# Reading an antibody interface on an Sm-like protein

The starting design is an antibody Fv that lays its VH CDR3 along a strand of the target, a probable U6 snRNA-associated Sm-like protein from Encephalitozoon cuniculi. Every structure and binding outcome here comes from prediction, not measurement.

Target sequence: MLDPFCFLKMYLKERVEVKTKSGEAYTGTLEGFDEHINLMLTCSSVEGSEDKVLFLRGENILFVGPRLLL

Starting design: VH: EVQLVESGGGLVKPGGSLRLSCAASGFTFSLFDMHWVRQTPEKRLEWVATISSDGSRTYFPDSVKGRFTISRDNAKNSLYLQMNSLRAEDTAVYYCARLLYFVIILHDEDEDVWGQGTTVTVSS VL: DIVMTQTPLSLSVTPGQPASISCKSSQRLLRSKKLDILNWYLQKPGQSPQLLIYYAKMRASGVPDRFSGSGSGTDFTLKISRVEAEDVGVYYCMQHLQGPLTFGGGTKVEIK

Backbone model:
Amino acid sequence: MLDPFCFLKMYLKERVEVKTKSGEAYTGTLEGFDEHINLMLTCSSVEGSEDKVLFLRGENILFVGPRLLL
Amino acid sequence: EVQLVESGGGLVKPGGSLRLSCAASGFTFSLFDMHWVRQTPEKRLEWVATISSDGSRTYFPDSVKGRFTISRDNAKNSLYLQMNSLRAEDTAVYYCARLLYFVIILHDEDEDVWGQGTTVTVSS
Amino acid sequence: DIVMTQTPLSLSVTPGQPASISCKSSQRLLRSKKLDILNWYLQKPGQSPQLLIYYAKMRASGVPDRFSGSGSGTDFTLKISRVEAEDVGVYYCMQHLQGPLTFGGGTKVEIK
Repeated sequence: MLDPFCFLKMYLKERVEVKTKSGEAYTGTLEGFDEHINLMLTCSSVEGSEDKVLFLRGENILFVGPRLLL
Repeated sequence: EVQLVESGGGLVKPGGSLRLSCAASGFTFSLFDMHWVRQTPEKRLEWVATISSDGSRTYFPDSVKGRFTISRDNAKNSLYLQMNSLRAEDTAVYYCARLLYFVIILHDEDEDVWGQGTTVTVSS
Repeated sequence: DIVMTQTPLSLSVTPGQPASISCKSSQRLLRSKKLDILNWYLQKPGQSPQLLIYYAKMRASGVPDRFSGSGSGTDFTLKISRVEAEDVGVYYCMQHLQGPLTFGGGTKVEIK
């Protein structure tokens, strides 16, 4: 299996999808992470609107990966 | 044990309709996007539909768009495929699947899961 | 649509010998030049497909190390270092870079 920290280093400043254990889904740019897999994302909620900065606690993250474009 | 069980396949005439069901167990169904993939008699695999975990978004290839509808009932751990205006080329084994294409999973769930399939035959 | 082309269509292998399966995509499967968004599946006789390889090179859980994936961009290879009887079936590559999700046409592997 791919090491989580290896993926996070690869995708720093890239678009990712994050799913939380509570079922919430976020798509945004991975701005940073720490050794506990806490994530900082910037997300656009509406076209032409201001980006939001989101802090996601690692304990609440189910998975993170590249954005699927369907 | 993670399990997907399809049902509702059968013989139907061209232009007819059929509704497939998929019962999920062994995982928190509401957390995952779900898919339908079909396998033709020639053994080709074709993606048919995707539905987001909360059911708010659906996706289809052009070959079935407008004829097929995908839905889910998270309270019943169930996935559905409504197939209308069926054609002979829709003849296939239909699988429901949980396809994981994310690389980081913070628990042991890293496996794609496919059901055993249900057979749809569209013939005069 | 991204077209996935597999060769050969079938492969007859003496037990214990290596096998190699090619998958070529009509477009590059790299997003941001990092991971190739390509999976390999095996469908054993009478079974549904099962994941072998994800991101071109990563073995799925429980997959023997005789299976390896290689390649990048548009050209991908699945290798079986020593084919065993339980490896019989149809192998498919699949891209999930963008919709529609598309599969290769399949490669049937059998023992001679």

Numbering runs sequentially along each chain. Antibody residues are marked VH or VL, and unmarked residues belong to the target.

VH Phe102 rests against Glu17 and Phe63 through Gly65, while VH Ile104 and VH Leu106 form backbone hydrogen bonds with Val64 and Leu62. The VL loops cover the target's N-terminus and the adjoining helix, and both chains meet its leucine-rich tail. Each variant is compared with the parent, the best design so far.

## VL S32H

Is VL S32H deleterious to binding?

Result: No, it is predicted to be neutral. VL Ser32, in CDR1, hydrogen-bonds to Glu14, which the bulkier histidine only grazes. That bond appears dispensable, and the parent stays.

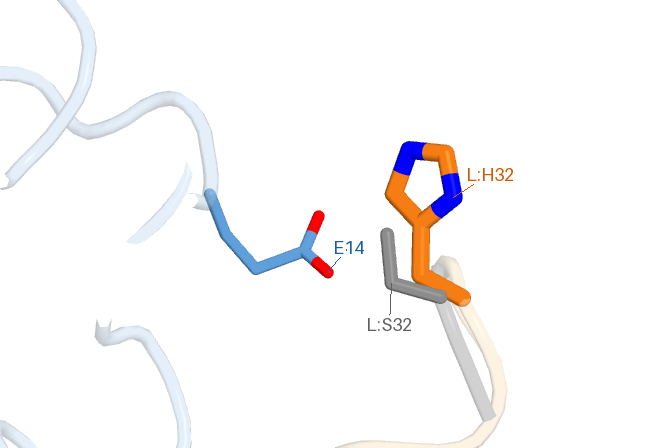
VL S32H beside Glu14, with the old side chain gray, the new one orange and the target blue. These views use one predicted model apiece and draw its polar contacts as dashes; only those that persist from model to model count as bonds in the text.

## VH S53D/I105L

Would VH S53D/I105L leave binding unaffected?

Result: No, predicted binding drops, and the pair is set aside. In CDR2, VH Asp53 turns a hydrogen bond with Lys19 into a salt bridge. VH Leu105 settles against Pro4, Ile61 and Val64 and bonds to the Leu62 backbone, where isoleucine made little contact. Meanwhile, VH Ile104 loses Pro4, Phe7 and its backbone bond to Val64. The loop seems to shift, but neither substitution can be blamed alone.

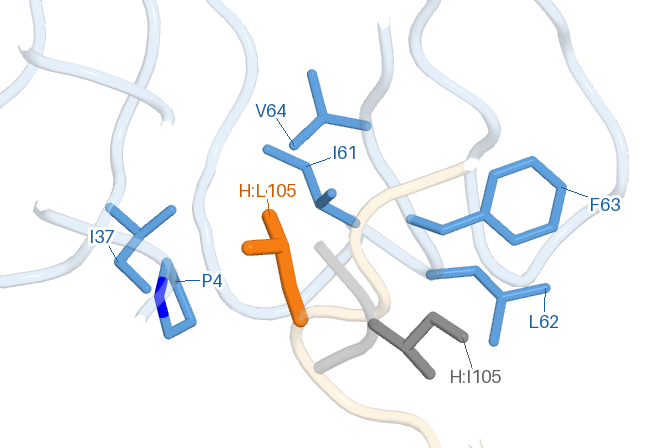
VH I105L with Pro4, Ile37 and Ile61 through Val64.

## VH I104F and VL K34G

Suppose we swap in VH I104F and VL K34G. Is that an upgrade?

Result: No, the prediction is a wash, so the parent stands. VH Phe104 lies on Phe63, giving up isoleucine's hold on the helix and Val64, and VL Gly34 has no side chain to cover Met10. Neighbors may compensate: VH Val103 takes over the Val64 backbone bond, and VH Ile105 reaches Pro4.

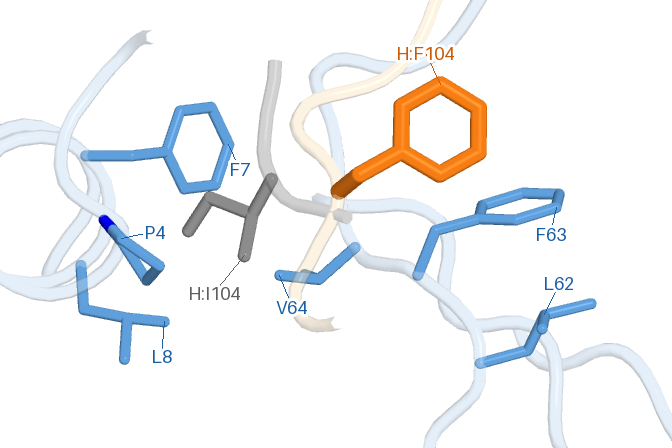
VH I104F with Pro4, Phe7, Leu8, Phe63 and Val64.

## VH Y101F and VL M58Y

Do VH Y101F and VL M58Y harm binding?

Result: No, they are predicted to help, and this variant becomes the parent. VH Phe101 sheds a hydroxyl and still contacts Leu68. VL Tyr58, in CDR2, covers Met1 and Leu2 as methionine did. A less polar ring in one place and a stiffer side chain in the other may suit these hydrophobic partners, though their contributions cannot be separated.

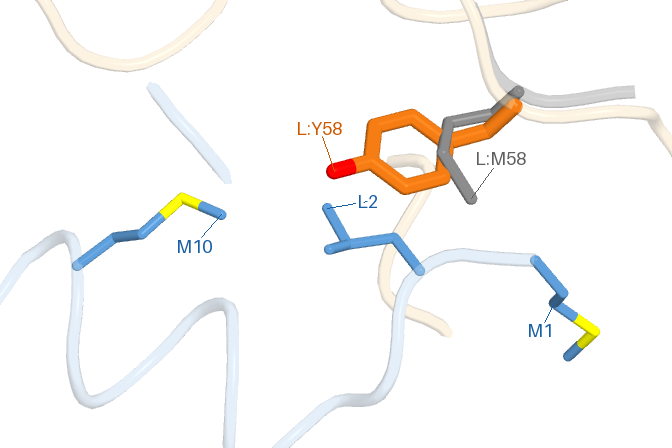
VL M58Y with Met1, Leu2 and Met10.

## VH F102I

Is it true that VH F102I leaves binding unaffected?

Result: Yes, computed binding is essentially unchanged. Isoleucine keeps Phe63 and Gly65 but loses the ring's reach to Glu17 and Val64, suggesting that a smaller hydrophobic group suffices. The parent keeps phenylalanine.

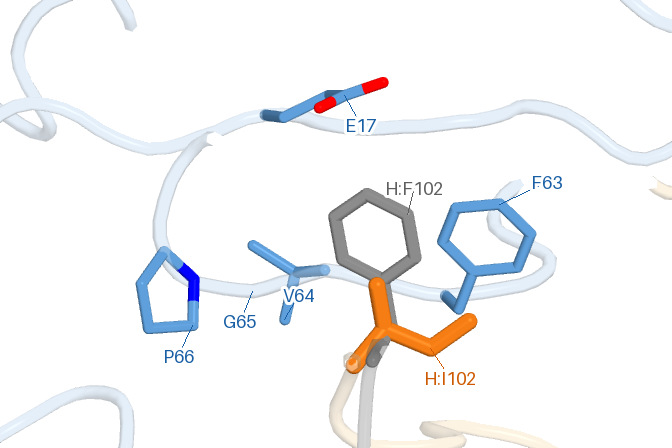
VH F102I with Glu17 and Phe63 through Pro66.

## VH I105P/L106D and VL R31E

Would swapping in VH I105P/L106D and VL R31E be an upgrade?

Result: Yes, a slight predicted upgrade, and all three carry forward. VH Pro105 skims the strand much as isoleucine did. VH Asp106 trades hydrophobic contact with Ile61 for a salt bridge to Lys21. VL Glu31 leaves arginine's partners, Arg67 and Leu69, to hydrogen-bond with Tyr11 and touch Pro66. These polar pairings plausibly help, but none is tested alone.

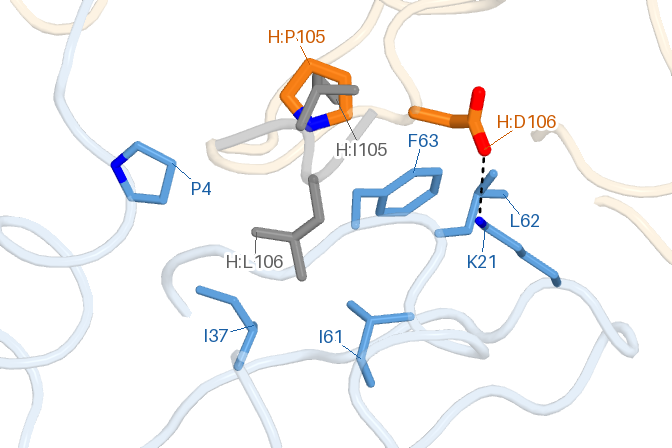
VH I105P/L106D with Lys21, Ile37 and Ile61 through Phe63.

## VH Y59W and VL Q98E

Are VH Y59W and VL Q98E deleterious?

Result: No, they are modelled as neutral, and neither is kept. VH Trp59 sits against Leu70 just as tyrosine did, while VL Glu98, in CDR3, makes closer contact with Leu69. A bigger ring and an added charge seem to offer this greasy tail little.

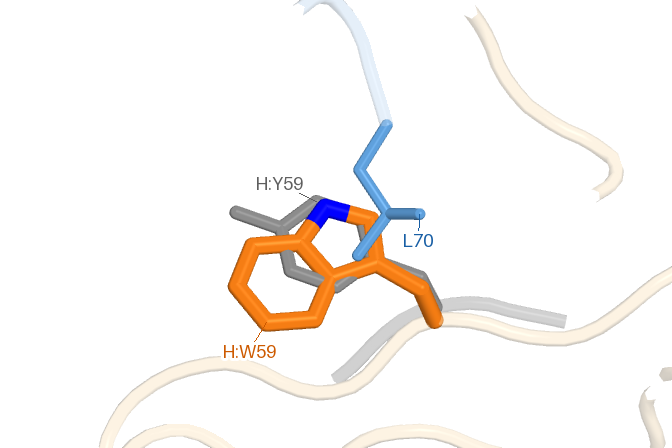
VH Y59W beside Leu70.

## VL Q98R

Does VL Q98R leave binding as it is?

Result: Yes, predicted binding hardly moves. Like glutamine, arginine only brushes Leu69, which offers no charge to pair with. The parent is unchanged.

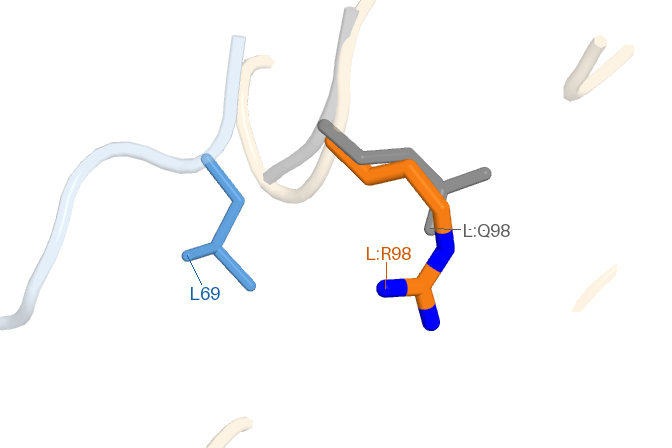
VL Q98R beside Leu69.

## VH V103M and VL K34Y

Suppose VH V103M and VL K34Y go in. Does binding improve?

Result: No, the computed outcome is a wash, and the parent stays. VH Met103 adds Pro4 to valine's contacts with Leu2 and Phe7, preserving the Val64 backbone bond. VL Tyr34 stays on Met10 but forfeits lysine's hydrogen bond there and its salt bridge to Glu14. Gains and losses may cancel.

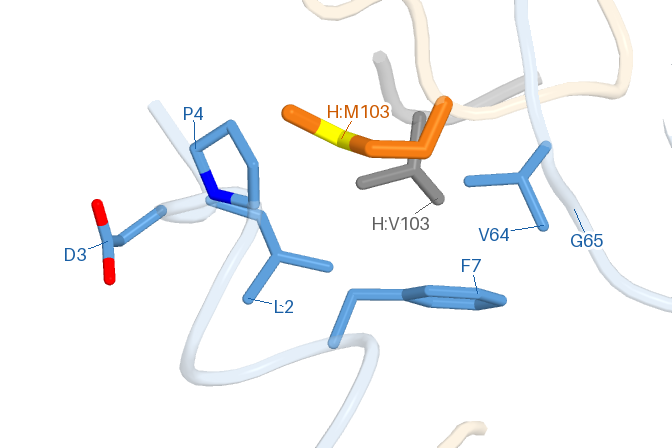
VH V103M with Leu2, Pro4, Phe7 and Val64.

## VL I37L

Is VL I37L harmful to binding?

Result: No, it brings a slight predicted advantage and joins the parent. Both isomers rest on Pro66 from VL CDR1. Leucine's different branching may fit the ring better, but the contacts themselves do not explain the gain.

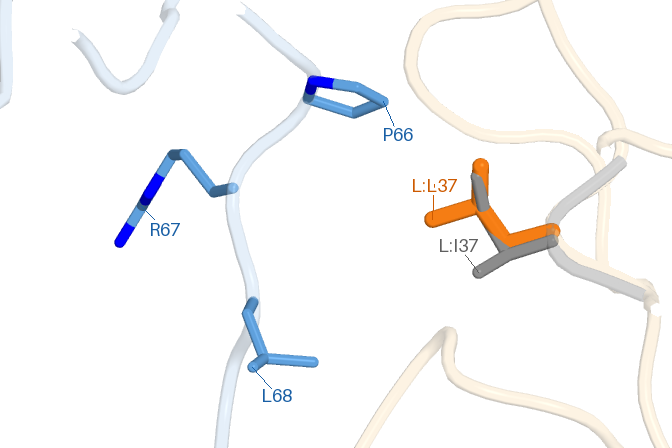
VL I37L with Pro66, Arg67 and Leu68.

## VL Y58E/Q98V

Would binding be unaffected by VL Y58E/Q98V?

Result: Yes, essentially so in the prediction, and neither is retained. VL Glu58 loses tyrosine's contact with Met1 but hydrogen-bonds to the Leu2 backbone, while VL Val98 remains at the fringe of Leu69. New salt bridges, from VH Asp33 to Lys19 and from VL Glu31 to Arg67, may offset the missing ring.

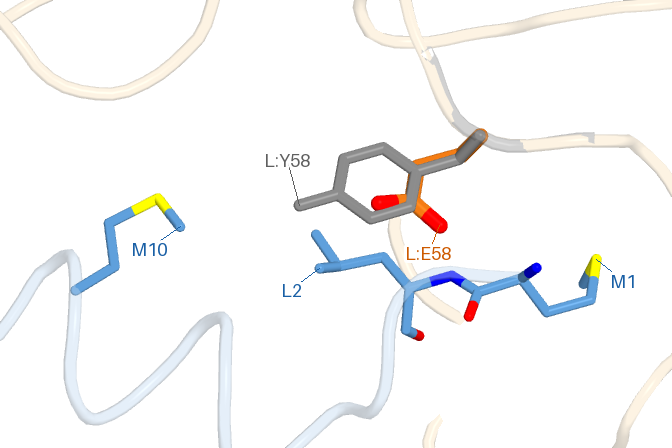
VL Y58E with Met1, Leu2 and Met10.

## VH S52R/E109G and VL S32N

Would VH S52R/E109G with VL S32N be an upgrade?

Result: No, predicted binding stays about level, so the parent holds. VH Arg52 forms a salt bridge with Glu17 where serine had no lasting partner, but VH Asp33 now lies near that same negative charge, a possible cost. VH position 109 has no stable contact either way. VL Asn32 exchanges serine's packing against Tyr11 and Glu14 for a hydrogen bond to Glu14.

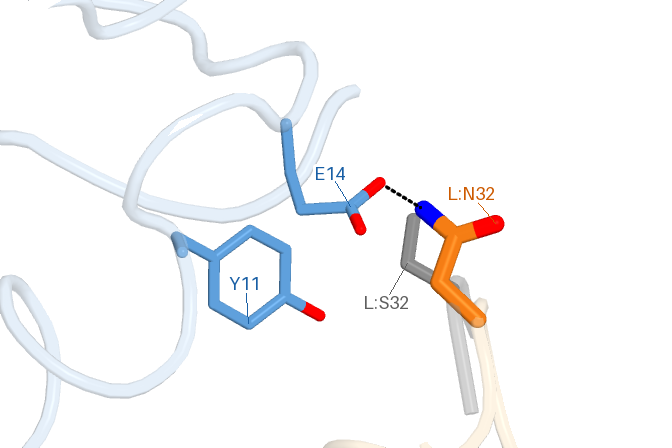
VL S32N with Tyr11 and Glu14.

## VH D110W and VL L97Y

Are VH D110W and VL L97Y detrimental?

Result: No, their predicted effect is neutral, and both are left behind. VH Trp110 reaches Phe63, whereas aspartate had no consistent contact. VH Phe102 already touches that residue, so more coverage may add little. VL Tyr97, like leucine, scarcely meets Leu69.

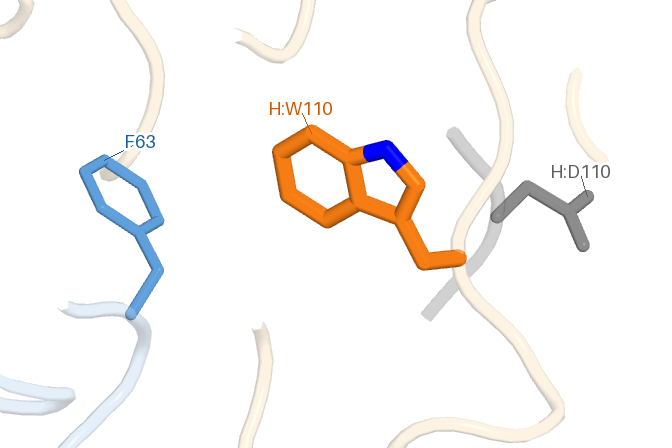
VH D110W beside Phe63.

## VH H107D and VL S32N/Q98R

Is it true that VH H107D with VL S32N/Q98R leaves binding unaffected?

Result: Yes, modelled binding is much the same, and the parent remains. VH Asp107 lets go of Met1, VL Asn32 again trades packing for a Glu14 hydrogen bond, and VL Arg98 stays peripheral. VL Glu31 also loses its side-chain bond to Tyr11, suggesting that this pairing is not essential.

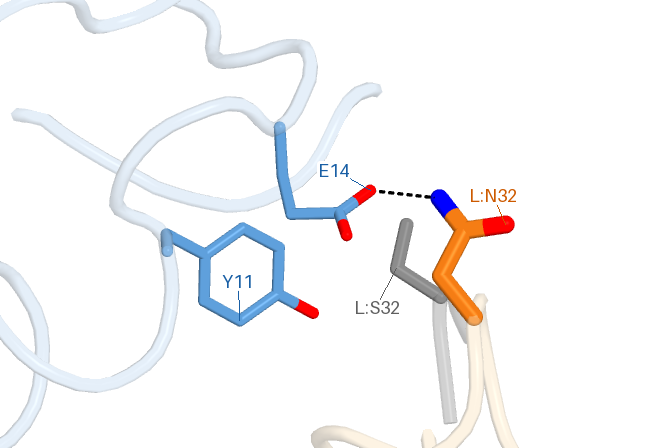
VL S32N near Tyr11 and Glu14.

## The resulting design

The best design carries VH Y101F/I105P/L106D and VL R31E/I37L/M58Y, and its predicted binding is far better than the start's.

Final sequence: VH: EVQLVESGGGLVKPGGSLRLSCAASGFTFSLFDMHWVRQTPEKRLEWVATISSDGSRTYFPDSVKGRFTISRDNAKNSLYLQMNSLRAEDTAVYYCARLLFFVIPDHDEDEDVWGQGTTVTVSS VL: DIVMTQTPLSLSVTPGQPASISCKSSQRLLESKKLDLLNWYLQKPGQSPQLLIYYAKYRASGVPDRFSGSGSGTDFTLKISRVEAEDVGVYYCMQHLQGPLTFGGGTKVEIK

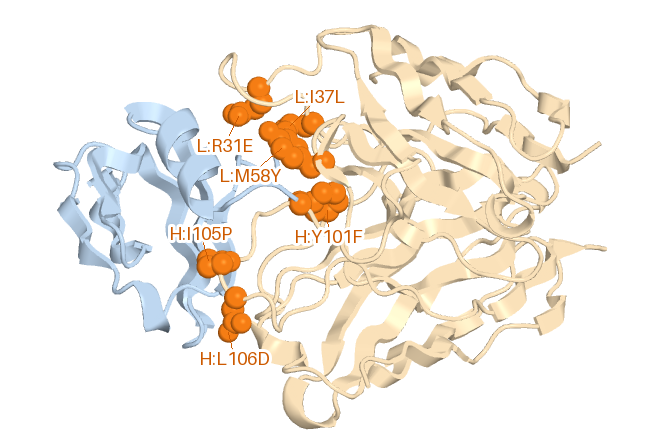
The whole final complex, with the target pale blue, the antibody pale orange and side chains that differ from the start as orange spheres.

## What this target wants

The predictions favor a hydrophobic VH CDR3 along the target strand: phenylalanine at VH 101 against Leu68, phenylalanine or isoleucine at VH 102 against Phe63, and valine or methionine at VH 103, backbone-bonded to Val64. Beside them, the favored combination places proline at VH 105 and an acid at VH 106, facing Lys21.

On the light chain, they favor leucine at VL 37 against Pro66. VL Tyr58 over the N-terminus and VL Glu31 near Tyr11 belong to improved combinations, though neither is shown to be required. VL Leu35 on the helix and the VL Gly99 backbone bond to Leu69 also carry the interface, but are never varied.

Avoid the VH S53D/I105L pairing, and expect little predicted benefit from extra bulk or charge around Leu69 and Leu70. A new salt bridge is no guarantee either, since such bridges appear in better, worse and unchanged variants alike.